# Fitting a minibinder to a mycobacterial NYN domain

The target is an NYN domain protein from Mycobacteriaceae, and the binder is a 72-residue miniprotein.

Target sequence: MLRVLLVWDAPNLDMGLGAILGGRPSAENRPRFDALGRWLLERTAAYSADHADCLVEPEATVFTNIAPGSAEVVRPWVEALRNVGFAVFAKPKIDEDSDVDVDMLAHIELRSTEGLAGVLVASADGQAFREPLEIIAGDGVPVGVLGFREHASWALTSDILEFVDLEDIPGVFPEPCLGWV

Starting binder sequence: MDAYELLDMVFKILEENGVKDAWVKFREKSGIFELRFRNYRLDITDDGISLVDPDGNSRPLDEDEVEALIAQ

The site comprises a target helix running from Ala71 to Arg82, a strand from Ala87 to Pro92, and nearby residues including Ile66, Pro68 and Gly69. The binder lays its first helix against this surface and pairs its first strand with the target's. All structures and binding effects described here are computed, not measured. Each mutant is built on and compared with the template, the best design up to that point.

## 1. Y4W/W23Y/E28P

In the starting binder, helix residue Tyr4 packs against target Ala71, Arg75 and Glu79, hydrogen-bonding to the last. Strand residue Trp23 rests on target Phe89, and loop residue Glu28 touches target Gly85.

The mutant ranks better and becomes the template. Trp4 keeps the hydrogen bond and reaches target Val78, while Tyr23 stays on Phe89. Pro28 lies against target Arg82, Gly85, Phe86 and Ala87. Broader packing and a stiffer loop could both help, though the replacements cannot be credited separately here.

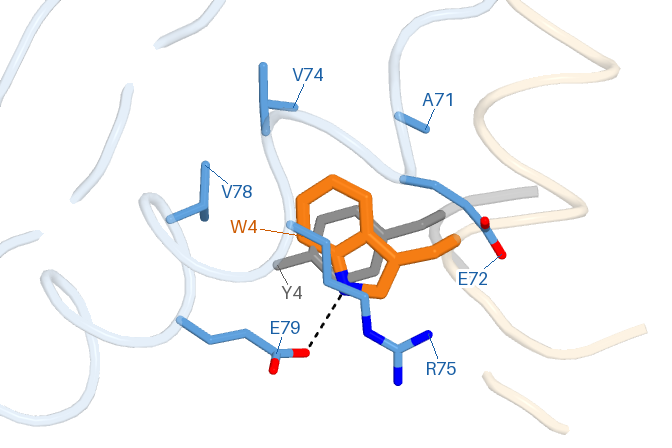
Y4W beside target Ala71, Arg75, Val78 and Glu79, with the old side chain gray, the new one orange and target residues blue. Dashes in these pictures mark polar contacts in a single prediction; the text follows the consensus of the predictions, so the two can differ.

## 2. Y23F

Binder Tyr23 sits on target Phe89, and this replacement removes its hydroxyl. The ranking is about the same, so the template stays. Phe23 makes the same contact, suggesting that the hydroxyl contributes little.

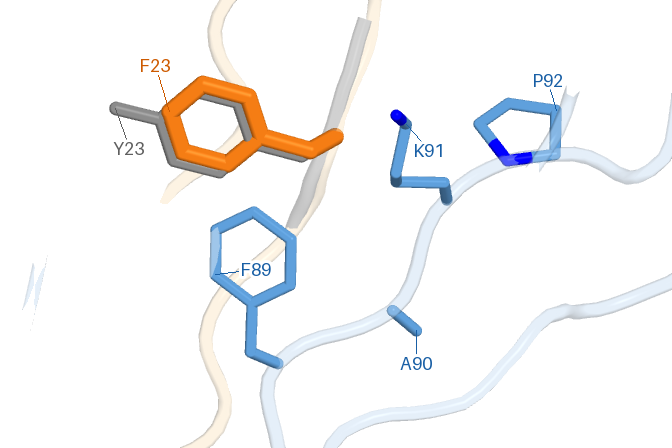
Y23F with target Phe89, Ala90 and Lys91.

## 3. K25A/F26E/R27I

On the binder strand, Lys25 leans on target Phe89. Phe26 packs against target Ile66, Val78, Arg82 and Val88, and pairs with the Val88 backbone. Arg27, in the following loop, hydrogen-bonds through its backbone to target Arg82.

This mutant ranks far worse. Ala25 only grazes the target, Glu26 turns to Ala87 and Phe89, and Ile27 takes over the Val78 and Val88 contacts, including the backbone pairing. The strand seems to slip by one residue, perhaps to keep a carboxylate out of a hydrophobic patch. Binder Tyr23 and Val24 also lose their packing.

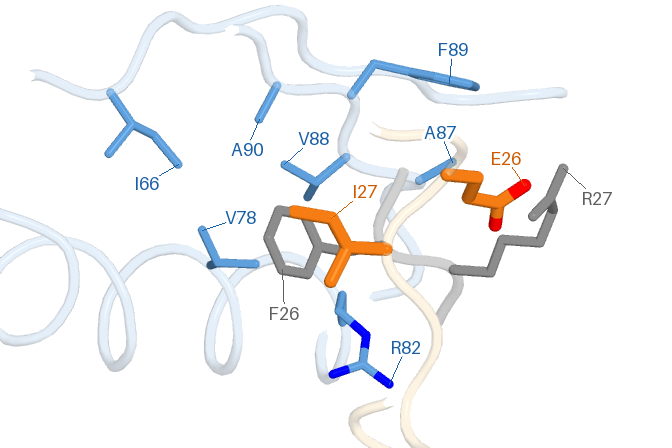
F26E/R27I with target Val78, Arg82, Ala87, Val88 and Phe89.

## 4. D2N/W4I/V24W

Binder Asp2 forms a salt bridge with target Arg75, next to where Trp4 meets the target helix. Binder Val24 packs on target Ala90 and pairs with its backbone.

Together, the replacements rank far worse. Asn2 gives up the salt bridge, and Ile4 loses both Val78 and the hydrogen bond to Glu79. Trp24 extends to target Ile66 and Val88, while binder Ala22 comes away from target Pro92. Crowding at position 24 is plausible, but so is damage from the lost polar contacts.

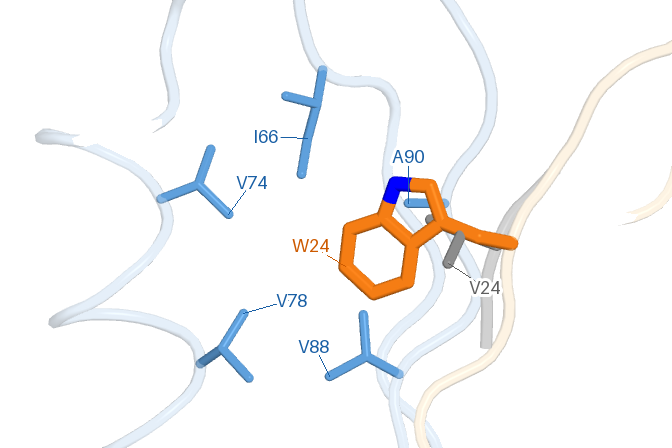
V24W with target Ile66, Val74, Val78, Val88 and Ala90.

## 5. P28R

Binder Pro28 nestles against target Arg82 and the stretch from Gly85 to Ala87. With arginine there, the design ranks worse. Arg28 touches only Gly85, much as the original glutamate did. Proline's compact ring probably suits this surface better than a long, flexible side chain.

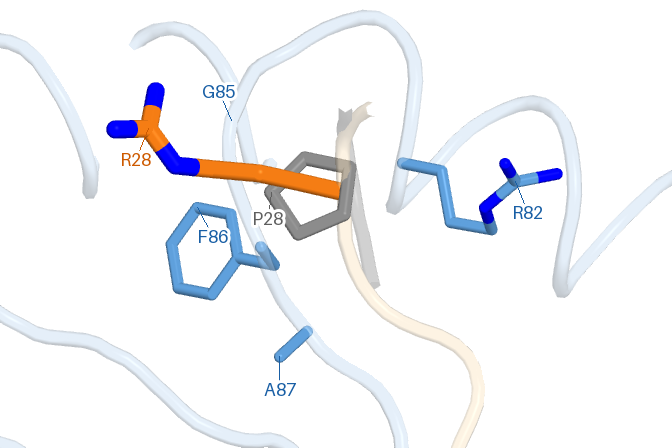
P28R with target Arg82, Gly85, Phe86 and Ala87.

## 6. F11Y/F26Y/P28A

Phe11, on the binder helix, packs against target Ile66 and Pro92. Binder Phe26 covers the patch around target Val78 and Val88, and Pro28 sits by target Gly85.

The result ranks far worse, and no reliable bound arrangement emerges from the prediction. There are thus no new contacts to interpret. Burying hydroxyls among nonpolar residues may be costly, as may losing the proline.

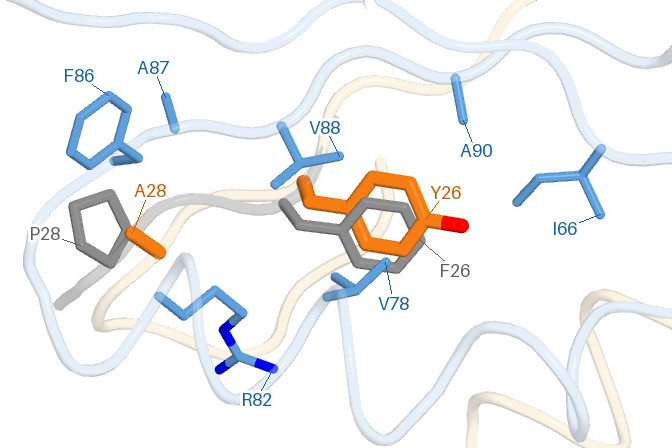
F26Y/P28A with target Ile66, Val78, Arg82, Ala87 and Val88.

## 7. D8E/E15K/F26N

Along the binder helix, Asp8 hydrogen-bonds to the backbone of target Gly69 and packs on Gly69 and Ala71, while Glu15 touches target Pro68. Phe26 is the strand's contact with target Val78 and Val88.

This combination ranks far worse, with a binding pose too uncertain to read. Polar asparagine in a hydrophobic site is a likely culprit, although the longer acid at 8 and the charge reversal at 15 remain suspects.

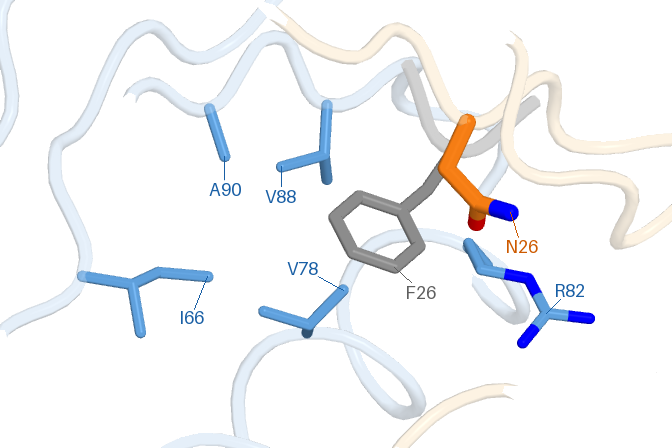
F26N with target Ile66, Val78, Arg82 and Val88.

## 8. D8H

Here only binder Asp8, the hydrogen-bond partner of target Gly69, is replaced. Histidine ranks worse. It still touches Gly69 but loses the hydrogen bond and the packing on Ala71. A short carboxylate seems well suited to the exposed backbone just before the target helix.

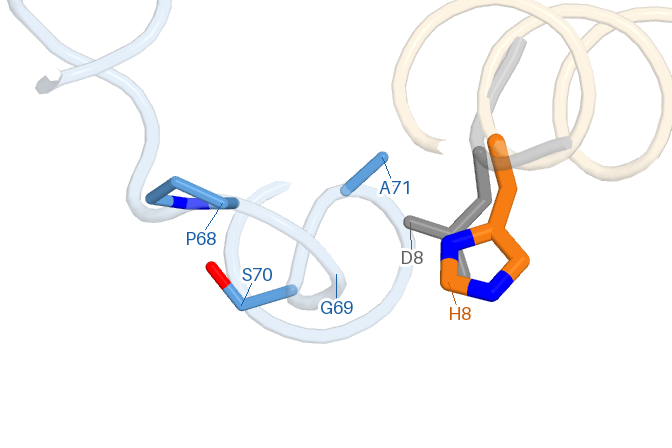
D8H with target Pro68, Gly69, Ser70 and Ala71.

## 9. W4Y/Y23W/S30D

Binder Trp4 lies on the target helix and Tyr23 on target Phe89; both return to their starting identities. Loop residue Ser30 makes a backbone hydrogen bond to target Arg82.

The mutant ranks level with the template, which is retained. Tyr4 reaches Val78 and bonds to Glu79, Trp23 covers Phe89, and Asp30 has no lasting contact. Either aromatic appears acceptable at 4 and 23. That points to Pro28 as the main gain in the first mutant, though S30D clouds the comparison.

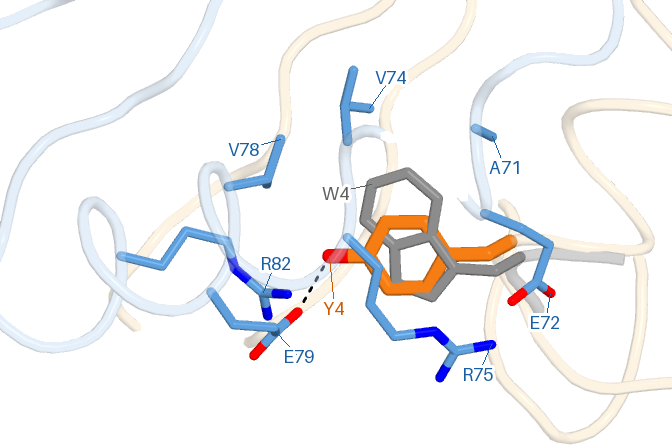
W4Y with target Ala71, Arg75, Val78 and Glu79.

## 10. D8Y/K20M/Y23V

In the template, Asp8 bonds to target Gly69, loop residue Lys20 packs on target Ile94, and Tyr23 rests on target Phe89.

These replacements rank worse. Met20 keeps Ile94, and Val23 touches Phe89 and target Lys91. Tyr8 packs on Ala71 without the Gly69 hydrogen bond, and binder Trp4 loses Ala71. The echo of D8H implicates position 8, although the smaller residue at 23 may contribute.

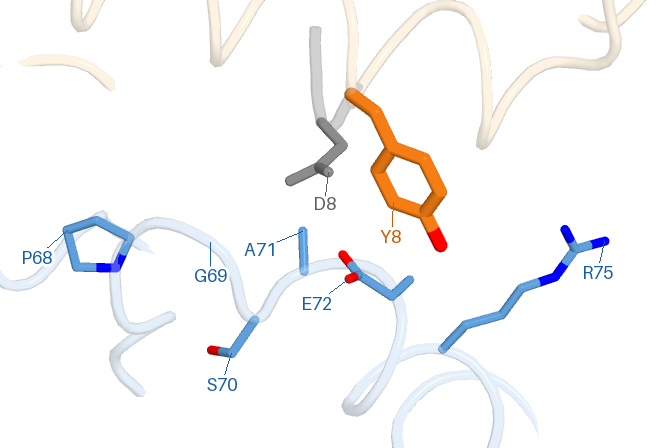
D8Y with target Gly69, Ser70, Ala71 and Arg75.

## 11. K20I

Binder Lys20 meets target Ile94 at the rim of the interface. Isoleucine leaves the ranking essentially unchanged and is not adopted. It packs on the same residue, so a nonpolar surface apparently serves as well as lysine's.

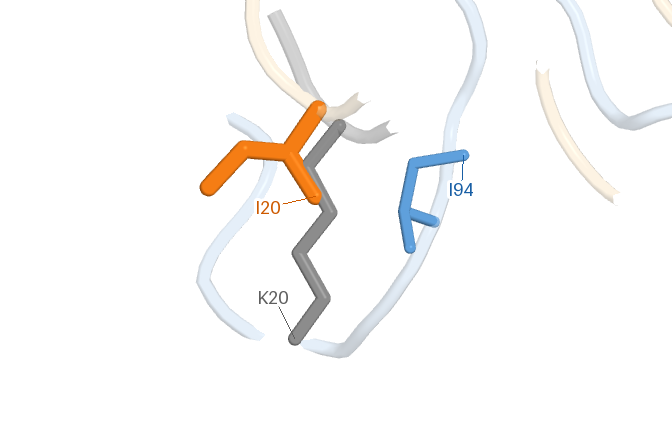
K20I with target Ile94.

## 12. K20R

The same binder lysine, packed on target Ile94, now becomes arginine. The mutant ranks about the same, and Lys20 stays. Arg20 trades that packing for a salt bridge with target Asp95, probably too exposed to water to add much.

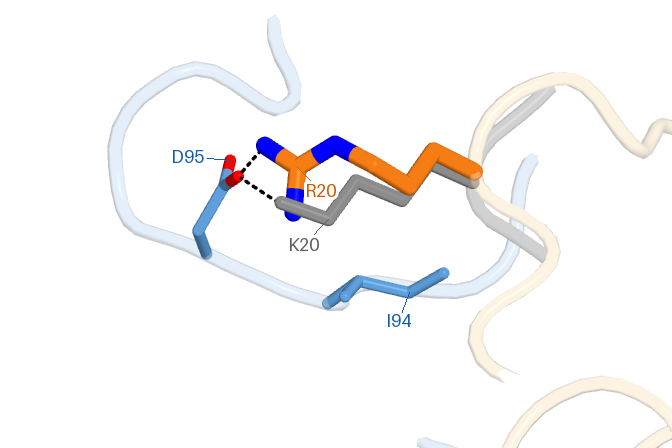
K20R with target Ile94 and Asp95.

## 13. E15I

Binder Glu15 lies against target Pro68. The isoleucine mutant ranks alongside the template and does not displace it. Ile15 touches both Pro68 and target Pro92, and the contacts do not explain why this extra packing brings no gain.

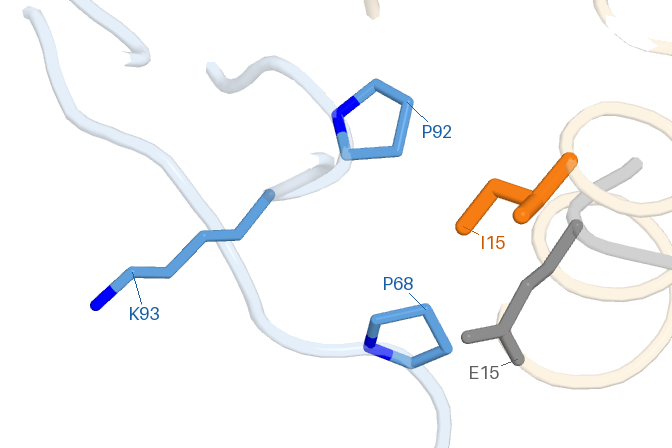
E15I with target Pro68, Pro92 and Lys93.

## 14. K20R/Y23F/V24Y

Binder Lys20 touches target Ile94, Tyr23 touches target Phe89, and Val24 packs and pairs with target Ala90.

The design ranks far worse. Arg20 adds the Asp95 salt bridge, Phe23 adds target Lys91, and Tyr24 reaches target Ile66. Since K20R and Y23F are each neutral alone, V24Y is the probable cause. As with Trp24, binder Ala22 leaves target Pro92 and Arg27 loses its bond to target Arg82, suggesting that a large ring here wedges the strand out of position.

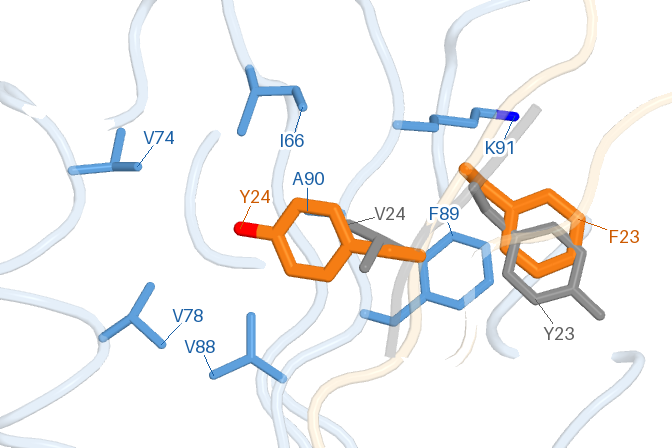
V24Y/Y23F with target Ile66, Phe89, Ala90 and Lys91.

## 15. F26L

Binder Phe26 contacts target Ile66, Val78, Arg82 and Val88, with its backbone paired to Val88. Leucine ranks better, and this mutant becomes the template.

Leu26 keeps the backbone pairing and the packing on Arg82 but sheds the other side-chain contacts, while binder Glu15 gains target Ile94. The contacts alone do not explain the improvement. Perhaps a smaller side chain, still hydrophobic, lets the binder settle with less strain.

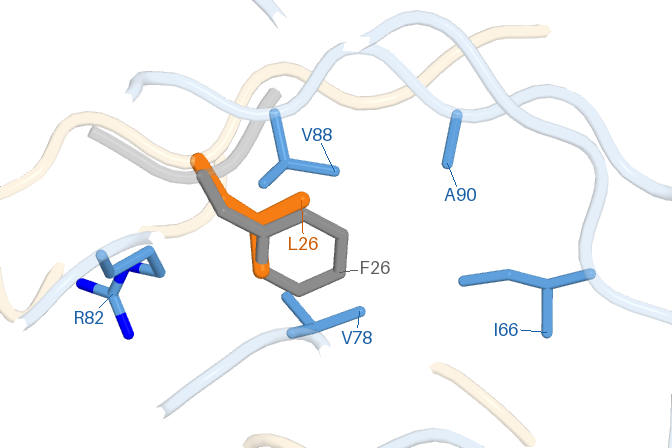
F26L with target Ile66, Val78, Arg82 and Val88.

## The resulting design

The best design carries Y4W/W23Y/F26L/E28P. It ranks far better than the start, and its interface is predicted with confidence.

Final binder sequence: MDAWELLDMVFKILEENGVKDAYVKLRPKSGIFELRFRNYRLDITDDGISLVDPDGNSRPLDEDEVEALIAQ

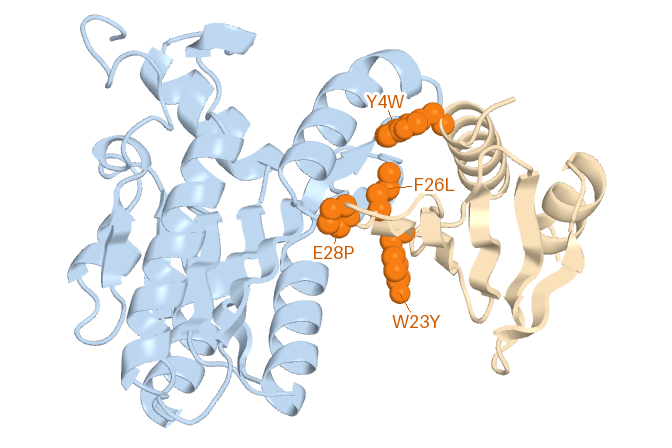
The final complex, with the target pale blue, the binder pale orange and side chains that differ from the start as orange spheres.

## What this target wants

The predictions favor a binder strand paired in register with target Val88 and Ala90. That means a compact residue such as valine at binder position 24 and a hydrophobic one at 26, where leucine outranks phenylalanine. Proline at 28 is favored against the target's Gly85 loop.

On the binder helix, the models favor Asp8 against the Gly69 backbone and tryptophan or tyrosine at 4, bonded to target Glu79. Phe11 on target Ile66 and Pro92, and Asp2 by target Arg75, are worth keeping, though neither is tested alone. Binder positions 15 and 20 tolerate some variation, and 23 accepts phenylalanine, tyrosine or tryptophan over target Phe89.

The computed rankings argue against large rings at binder positions 8 and 24 and arginine at 28. Polar side chains at 26 also look risky, though they appear only alongside other replacements. Extra contacts alone do not guarantee better predicted binding.